# A nanobody on a helical bacterial protein: a stepwise study of the interface

The surface covered here is a patch of helices joined by a short loop. It has a greasy strip of leucines and a phenylalanine, a proline at the loop, and a scatter of charged side chains around them. The target is a bacterial transcriptional activator domain-containing protein from Anaerolineae, and the binder is a nanobody. Structures and outcomes alike are computed, not measured: each effect reported below rests on how a structure prediction model rates the interface.

Target sequence: MAEDRYTDWVIEMRREIASDFCDLLTLLADVYAALGQYPQAIDAGETALRKDPLLESVYRRLMRYHYCQGEKGQALRVYRDCLKLFEELFGESPTLATRELHQAIAGDQPVDCLAKE

Starting nanobody sequence: QVQLVESGGGLVQPRGSLRLSCAASGFTLDSRLMSWYRQAPGKEREMVSTILWALGITNYSDSVKGRFTISRDNAKNTVYLHMNSLKPEDTAVYYCNAFFLGLDPWGQGTQVTVSS

Computed backbone of the complex, before any changes:
């Protein structure tokens, strides 16, 4: 009984640490993007997705970073990756926010490169 | 160097069982979406089952729910497909896929034949 609760506590603590780590990486990505350092912002965002690939707001960040450094093709690839993941796991499309950002990028519309997600 | 190797296919009687394995080498599985697909002769490839490696979240096609189970062995970098109650309709080449951020490696496939 006590060993079972200890094991549950360790599992819960690892989840909280992983969540905090992704929050820090997301903040770091936002800071790099504000400094115009898009390659570093992208690296931070991808590192967060390696820990939790369901963080849809990070996919939107990566779409913005690629697009704002002139890499439209990579921004569209990030959307397709997000679509593939959610469709295969849940049978669902990405959220409206993600679809609207995709539409703006695909239509060569300006996007706010420092938008908070 | 990046490789996925499927194994465990073969000929089996109806209502029999098989376990397919997909061993990954040359890369970390991290947050990859690990999937089994199958393709029967003259048909399009279809998703059978998937597991999100890092979180252990799974999904199954309707045609295999309740009969097939996907699982992982972190120590062996291997994904399994446990197939039970096999039907002739399950006859296909089964492929393993590992997807993450534009990376989409595929195995060579393993044949499963359920006699009719």
């Amino acid at each position: 009984m006590a060993e079972d609760r200890y094991t549950d506590w360790v599992i819960e603590m690892r989840r909280e640490i992983a969540s905090d780590f992704c929050d820090l990486l997301t903040l770091l990505a936002d800071v790099y993007a504000a400094l115009g350092q898009y390659p570093q912002a992208i690296d931070a965002g991808e590192t967060a997705l390696r820990k939790d690939p369901l963080l849809e707001s990070v996919y939107r960040r990566l779409m913005r970073y690629h697009y704002c450094q002139g890499e439209k093709g990579q921004a569209l690839r990030v959307y397709r990756d997000c679509l593939k993941l959610f469709e295969e796991l849940f049978g669902e499309s990405p959220t409206l926010a993600t679809r609207e950002l995709h539409q703006a990028i695909a239509g060569d519309q300006p996007v706010d490169c420092l938008a908070k997600e | 160097q990046v490789q996925l190797v499927e194994s465990g296919g073969g000929l089996v009687q109806p209502r029999g069982s098989l376990r397919l394995s997909c061993a990954a080498s040359g890369f970390t599985l991290d947050s990859r979406l690990m999937s089994w697909y199958r393709q029967a002769p003259g048909k399009e490839r279809e998703m059978v089952s998937t597991i999100l490696w890092a979180l252990g979240i799974t999904n199954y096609s309707d045609s295999v729910k309740g009969r097939f189970t996907i699982s992982r062995d972190n120590a062996k970098n291997t994904v399994y497909l446990h197939m039970n109650s096999l039907k002739p309709e399950d006859t296909a080449v089964y492929y393993c896929n590992a997807f993450f951020l534009g990376l989409d490696p595929w195995g060579q496939g393993t044949q499963v034949t359920v006699s009719s």

Residues are numbered sequentially along each chain, so the nanobody numbers do not follow an antibody scheme.

In the starting model, the nanobody's CDR1 sits over target residues Arg50 and Pro53 and reaches Leu85, Glu88 and Leu89. CDR2 covers the loop at Pro53 and Leu54, along with Leu89 and Phe90. CDR3 runs across Glu46, Leu49, Arg50, Arg77, Asp81 and Lys84. Each step below changes the running best, which at first is this starting design.

## Step 1: S31T

The substitution S31T falls in CDR1. Ser31 of the binder hydrogen-bonds through its side chain to the backbone of target Arg50, and it also rests against Arg50 and Pro53.

With threonine, the nanobody is less likely to bind, by the model, and the running best stays as it was. Thr31 still touches Arg50 but loses the hydrogen bond and the contact with Pro53. The extra bulk probably suits this spot poorly.

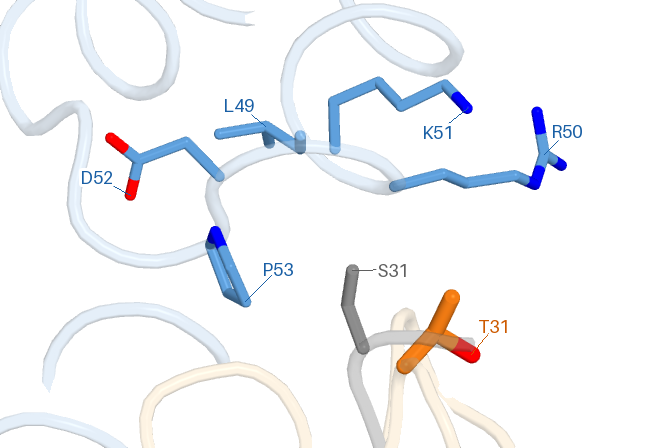
Close-up of S31T near target residues Arg50 and Pro53, with the old side chain gray, the new one orange and the target's residues blue. These views use one predicted model apiece and draw its polar contacts as dashes; a bond that most other predictions lack is treated as absent in the text.

## Step 2: L33A + A54K

Two substitutions arrive together, L33A in CDR1 and A54K in CDR2. Leu33 lies against target Leu85, Glu88 and Leu89, while Ala54 only grazes Lys51.

The pair is much less likely to bind, by the model, and is not kept. The prediction no longer places the nanobody with confidence, so there are no new contacts to read. Alanine offers far less greasy surface than leucine, and Lys54 brings a positive charge near target Lys51. Either could plausibly hurt, and the two are not separated.

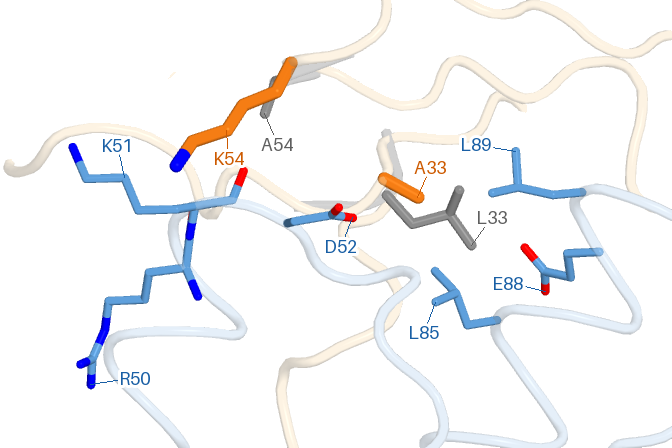
Close-up of L33A and A54K near target residues Lys51, Leu85, Glu88 and Leu89, with the variant laid onto the earlier design's pose.

## Step 3: D104W

Asp104, in CDR3, forms a salt bridge with target Lys84. D104W replaces this small, negatively charged side chain with a large aromatic one.

By the model, the tryptophan variant is much less likely to bind, and the running best is unchanged. No trustworthy placement of Trp104 emerges. Tryptophan carries no charge to pair with Lys84, which is a likely part of the loss.

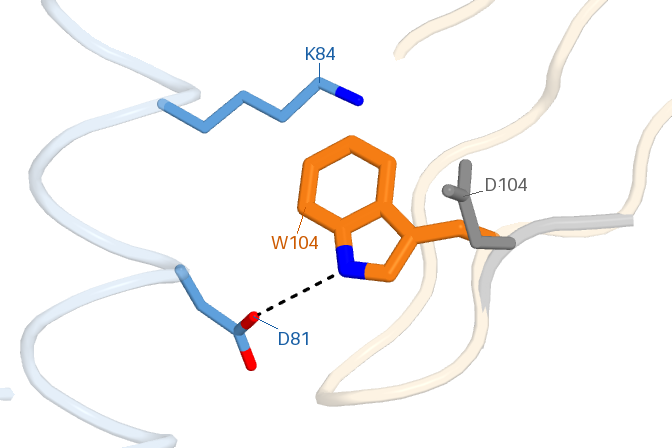
Close-up of D104W near target residues Asp81 and Lys84.

## Step 4: G102I

Gly102 in CDR3 has no side chain, but its backbone hydrogen-bonds to target Asp81. G102I puts a branched, greasy side chain there.

The result is a nanobody much less likely to bind, by the model, so glycine remains. The new complex is not predicted with confidence. A bulky nonpolar group beside a charged aspartate is probably a poor match.

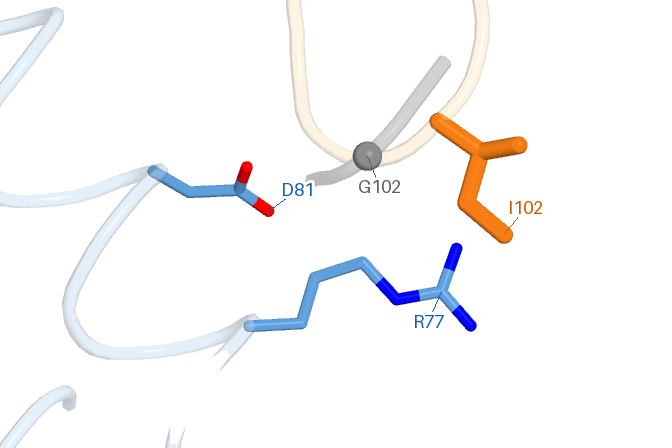
Close-up of G102I near target residues Arg77 and Asp81.

## Step 5: D104I

D104I returns to the CDR3 position that pairs with target Lys84, this time exchanging the aspartate for isoleucine.

This variant too is much less likely to bind, by the model, and it is set aside. Again the model commits to no clear arrangement. Isoleucine and tryptophan differ in shape but both lack a negative charge, which fits the idea that the charge opposite Lys84 matters.

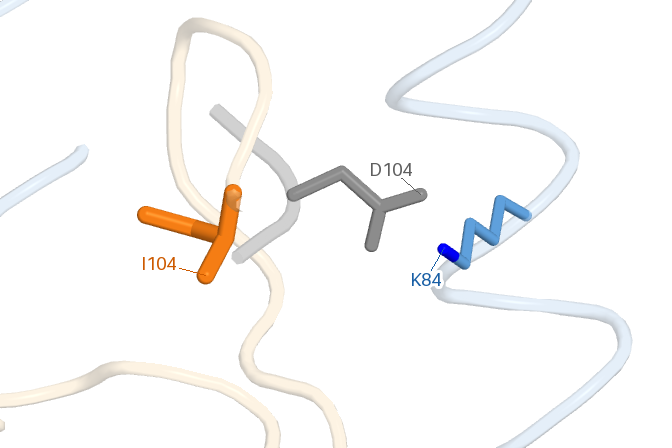
Close-up of D104I near target residue Lys84.

## Step 6: L52K

Leu52 belongs to CDR2 and nestles against target Pro53, Leu54 and Leu89. L52K swaps it for a long, positively charged side chain.

Lysine makes the nanobody much less likely to bind, by the model, and Leu52 stays. The predicted pose is too uncertain to give new contacts. A charge placed among nonpolar neighbors likely pays a cost that no nearby partner repays.

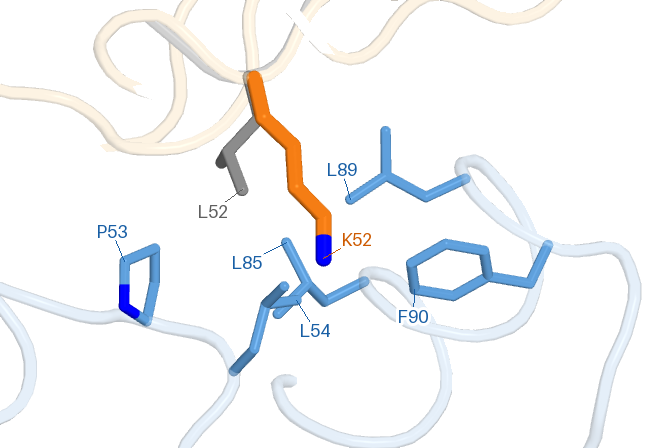
Close-up of L52K near target residues Pro53, Leu54 and Leu89, with the variant laid onto the earlier design's pose.

## Step 7: S31G

S31G removes the side chain of Ser31 altogether, and with it the means of making the side-chain hydrogen bond to the backbone of Arg50 and the contacts with Arg50 and Pro53.

The glycine variant is more likely to bind, by the model, and becomes the running best. Gly31 now forms a hydrogen bond with Arg50 from backbone to backbone. Together with the threonine result, this suggests that the site favors the smallest residue.

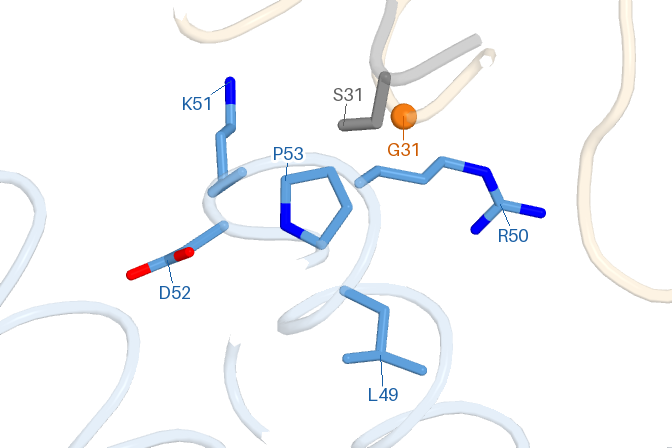
Close-up of S31G near target residues Arg50 and Pro53.

## Step 8: L55V

In the running best, which now carries S31G, Leu55 of CDR2 rests on target Pro53 and Leu54. L55V shortens that side chain while keeping it nonpolar.

Valine leaves the nanobody less likely to bind, by the model, and is not carried forward. Val55 has no lasting contact with the target. It is probably too short to cover the ground that leucine covers.

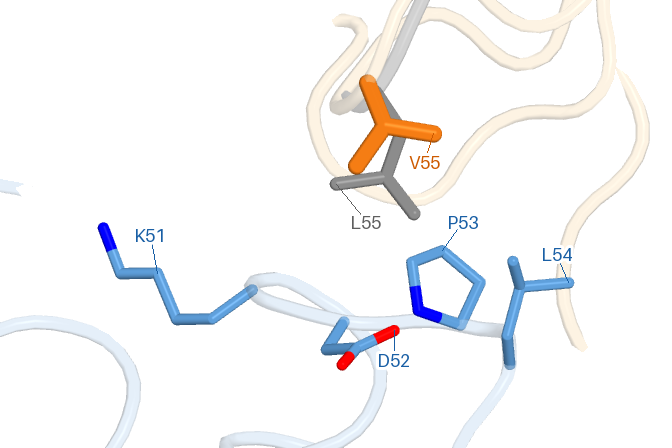
Close-up of L55V near target residues Pro53 and Leu54.

## Step 9: L52S + G102N

This step joins L52S in CDR2 with G102N in CDR3. Leu52 lies on Pro53, Leu54 and Leu89 of the target, and the backbone of Gly102 hydrogen-bonds to Asp81.

Together they make binding much less likely, by the model, and neither is kept. The pose is not confident. Serine is small and polar where leucine met a greasy surface, so it may well contribute, but the share due to Asn102 is unknown.

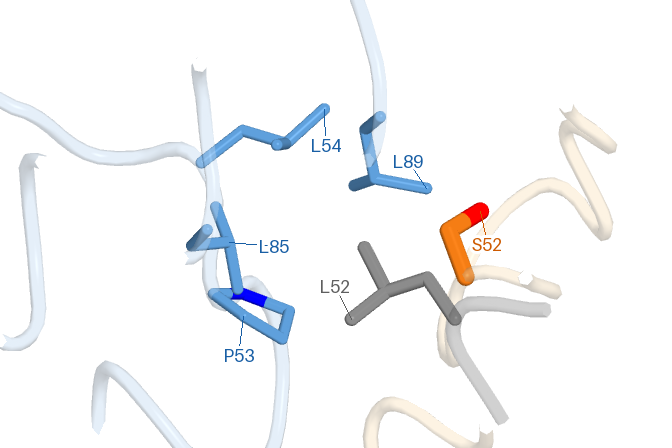
Close-up of L52S near target residues Pro53, Leu54 and Leu89, with the variant laid onto the earlier design's pose.

## Step 10: A54V

Ala54, in CDR2, makes a small contact with target Pro53. A54V enlarges the side chain without making it polar.

By the model, the valine variant is more likely to bind, and it replaces the running best, which now holds S31G and A54V. Val54 still rests on Pro53, and elsewhere the binder's Asp30 gains a salt bridge with target Lys51. The larger nonpolar side chain probably suits the proline better.

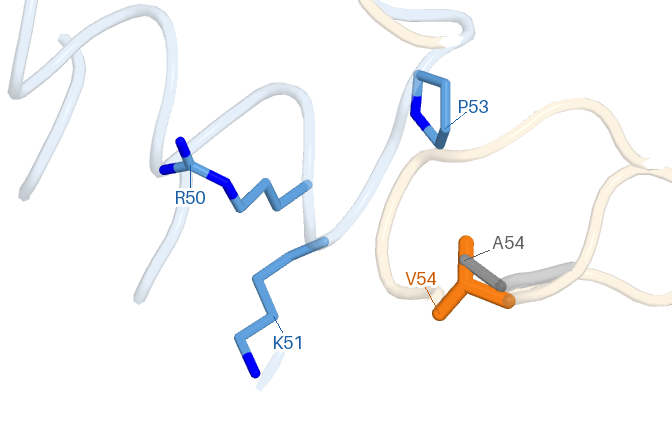
Close-up of A54V near target residues Lys51 and Pro53.

## Step 11: G31S

G31S puts the original serine back into the running best, where Gly31 shares a backbone-to-backbone hydrogen bond with target Arg50.

The nanobody becomes less likely to bind, by the model, so Gly31 stays. Ser31 touches Arg50 without that hydrogen bond. Leu33 gains Leu85 and Ser35 gains a hydrogen bond to Glu88, but Asp30 loses its salt bridge with Lys51 and Leu55 its contact with Pro53. The losses seem to outweigh the gains.

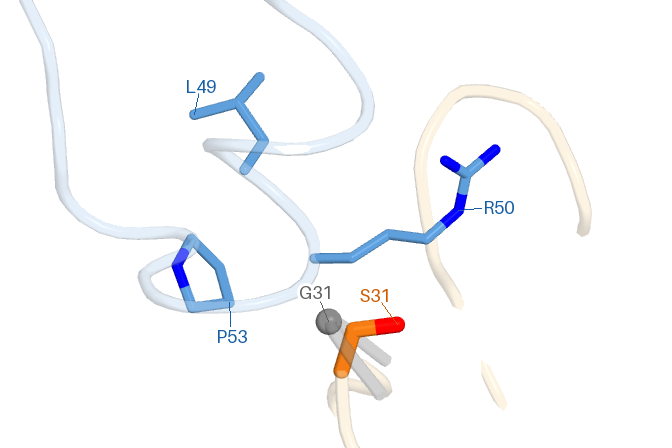
Close-up of G31S near target residues Arg50 and Pro53.

## Step 12: G31S + G102S

The same G31S is now paired with G102S in CDR3. Gly31 bonds backbone to backbone with target Arg50, and the backbone of Gly102 bonds to Asp81.

The pair is less likely to bind, by the model, and the running best holds. Ser102 keeps the backbone hydrogen bond to Asp81 and adds one from its side chain. Ser31 rests on Arg50, while the Asp30 salt bridge and the contact between Leu55 and Pro53 disappear. Ser35 gains a hydrogen bond to Glu88, and Thr50 of the binder meets Leu89. Since G31S alone also fares worse, it may explain this result, leaving the effect of Ser102 open.

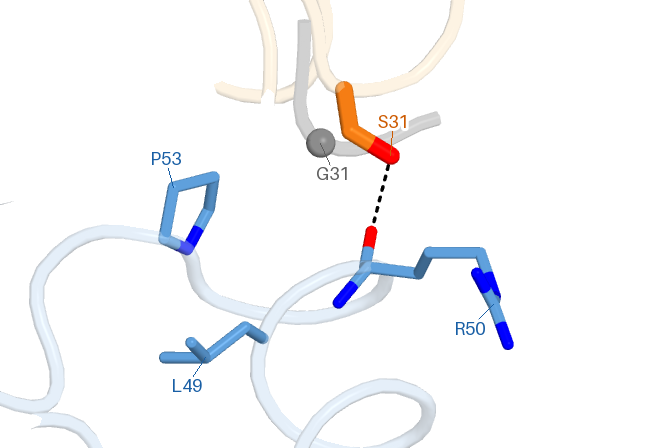
Close-up of G31S near target residues Arg50 and Pro53.

## Step 13: R32Y + G102S

G102S appears again, now beside R32Y in CDR1. Arg32 has no lasting contact with the target, and Gly102 offers only its backbone hydrogen bond to Asp81.

This combination is more likely to bind, by the model, and both substitutions join S31G and A54V in the running best. Ser102 bonds to Asp81 through backbone and side chain alike, and Leu33 gains contact with Leu85. Tyr32 still touches nothing steadily, so the contacts do not show what it adds. The extra polar contact at Asp81 is a plausible help, but the two changes are not told apart.

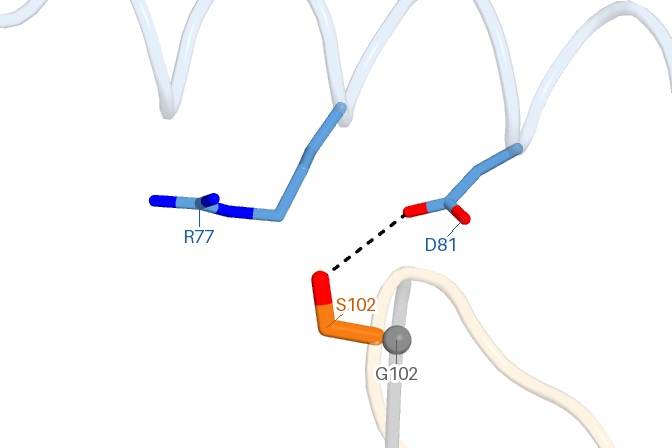
Close-up of G102S near target residues Arg77 and Asp81.

## Step 14: L101Q + S102T

Two neighbors in CDR3 change at once, by L101Q and S102T. Leu101 lies against target Glu46, and Ser102 holds Asp81 with its two hydrogen bonds.

The double variant is much less likely to bind, by the model, and is dropped. Gln101 still meets Glu46, but Thr102 has only faint contact with Arg77 and Asp81, and Phe100 loses Leu49. Losing the hydrogen bonds to Asp81 is a likely factor, though the pair leaves the blame undivided.

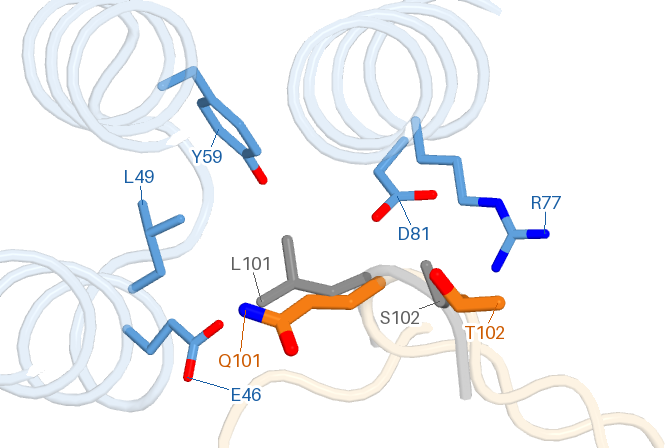
Close-up of L101Q and S102T near target residues Glu46, Arg77 and Asp81.

## Step 15: L52Y + L55F

L52Y and L55F exchange two CDR2 leucines for aromatic residues. Leu52 covers target Pro53, Leu54 and Leu89, and Leu55 covers Leu54.

With both rings in place, the nanobody is much less likely to bind, by the model, and the leucines remain. No confident arrangement is predicted. The rings may be too large for this patch, but the test does not say which one matters more.

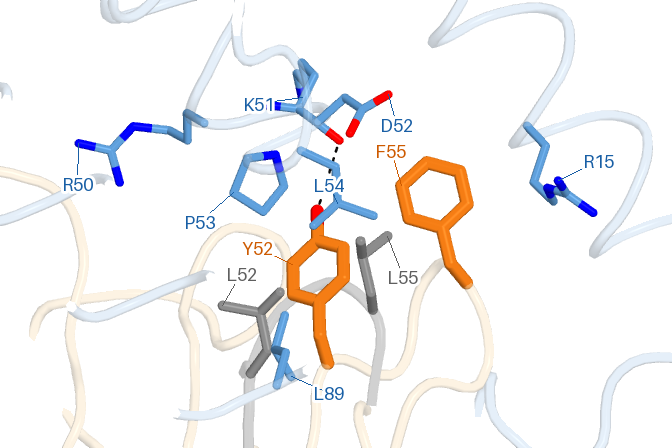
Close-up of L52Y and L55F near target residues Pro53, Leu54 and Leu89.

## Step 16: G31V

G31V tries a branched, nonpolar side chain where Gly31 bonds backbone to backbone with target Arg50.

Valine is much less likely to bind, by the model, and glycine is retained. Val31 has no steady hold on the target, and the backbone of Ser102 loses its hydrogen bond to Asp81. Ser35 does gain one to Glu88. As with threonine and serine, a side chain here seems unwelcome, perhaps for lack of room.

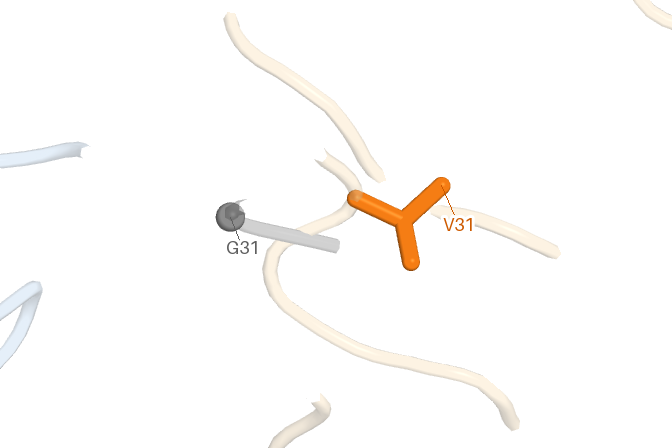
Close-up of G31V with the old binder laid onto the new pose; no target residue is close enough to be drawn.

## Step 17: D30E

Asp30 in CDR1 lies on target Arg50 and forms a salt bridge with Lys51. D30E lengthens the side chain and keeps its negative charge.

The two versions are about equally likely to bind, by the model, so the aspartate stays. Glu30 keeps both the salt bridge and the contact with Arg50, and also rests on Lys51. Retaining the charge probably explains why so little changes.

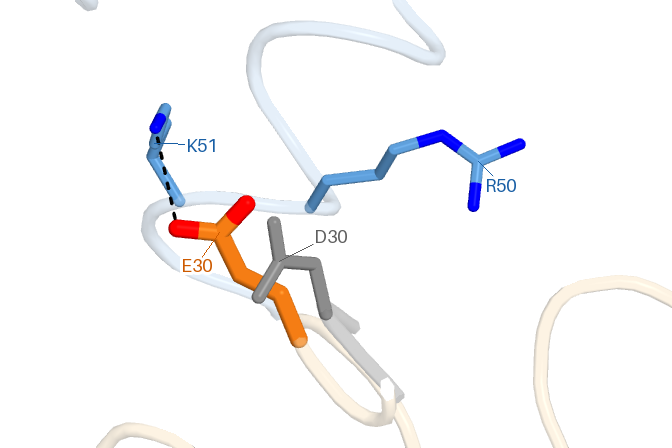
Close-up of D30E near target residues Arg50 and Lys51.

## Step 18: G31S + W53I

G31S returns, accompanied by W53I in CDR2. Gly31 has its backbone bond with target Arg50, whereas Trp53 makes no steady contact with the target.

The pair is less likely to bind, by the model, and is not adopted. Ser31 now hydrogen-bonds to the backbone of Arg50 and rests on that residue, yet this does not rescue the design. Ile53, like Trp53, stays clear of the target. Serine at 31 is a likely contributor, since it also does worse alone, while the part played by Ile53 is unclear.

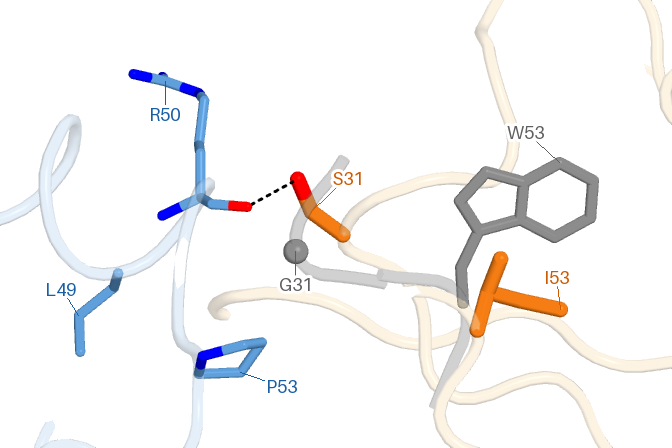
Close-up of G31S and W53I near target residues Arg50 and Pro53.

## Step 19: N59M

Asn59, at the far end of CDR2, hydrogen-bonds through its side chain to the backbone of target Glu88 and Leu89, and rests on Leu89. N59M offers a nonpolar side chain of greater length.

Methionine makes the nanobody much less likely to bind, by the model, and Asn59 is kept. The pose is uncertain. Methionine is a poor hydrogen-bonding partner, so the lost polar contacts are a reasonable suspect.

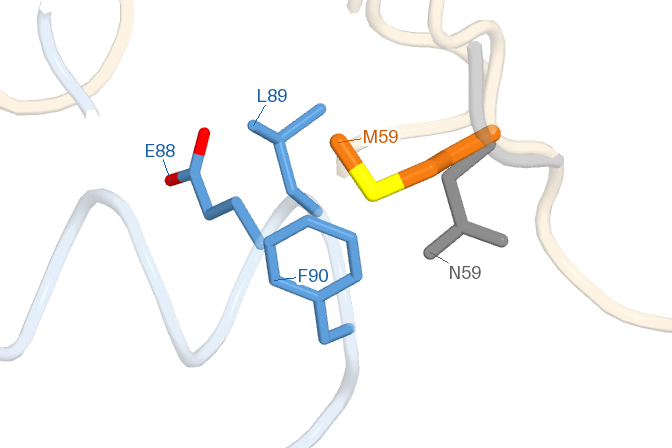
Close-up of N59M near target residues Glu88, Leu89 and Phe90.

## The best design

The overall best is the running best from step 13, carrying S31G, R32Y, A54V and G102S. It is much more likely to bind than the starting design, by the model, and its interface is predicted with confidence.

Final nanobody sequence: QVQLVESGGGLVQPRGSLRLSCAASGFTLDGYLMSWYRQAPGKEREMVSTILWVLGITNYSDSVKGRFTISRDNAKNTVYLHMNSLKPEDTAVYYCNAFFLSLDPWGQGTQVTVSS

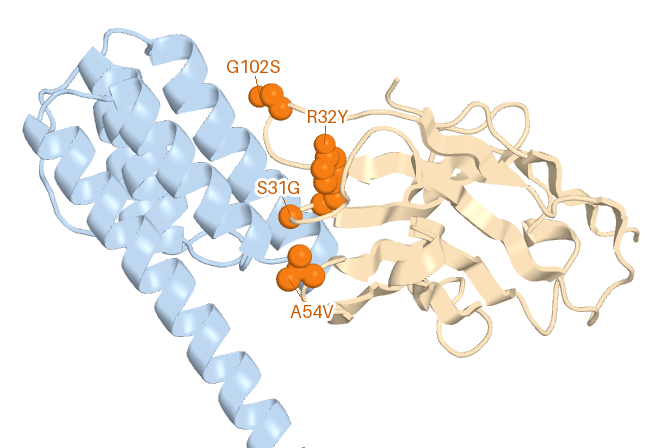
The whole final complex, with the target pale blue, the binder pale orange and the side chains that differ from the start shown as orange spheres.

## What this target wants from a binder

The predictions favor a greasy center with well-placed polar contacts around it. Over target Pro53, Leu54 and Leu89, position 52 favors leucine: lysine alone does much worse, and serine and tyrosine fail in company with other changes. Leucine also suits position 55, where valine falls short and phenylalanine is tested only alongside Tyr52. Position 54 favors a modest nonpolar residue, valine over alanine, against Pro53. Leu33 covers Leu85, Glu88 and Leu89, but its only replacement, alanine, comes paired with A54K, so its own weight is uncertain.

Position 31, beside Arg50, favors glycine. Serine does worse on its own, threonine does worse than serine, and valine does much worse than glycine.

The charged and polar sites ask for matching partners. Position 104 favors aspartate opposite Lys84, and both uncharged replacements do much worse. Position 30 favors a negative charge near Lys51, with aspartate and glutamate about equal. Asn59 appears valuable for its hydrogen bonds to the backbone of Glu88 and Leu89.

At position 102, beside Asp81, something small looks best. Isoleucine does much worse than glycine, while serine is in the best design but arrives with Tyr32, so its own benefit is unproven. Asparagine and threonine also fail there, though only in combinations.

Phe99, Phe100, Ile57 and Tyr37 make contacts in the final model but are never varied, so their importance remains open. What the predictions advise against is charge on the greasy patch, side chains at position 31, bulky nonpolar groups at 102, and loss of the negative charge facing Lys84.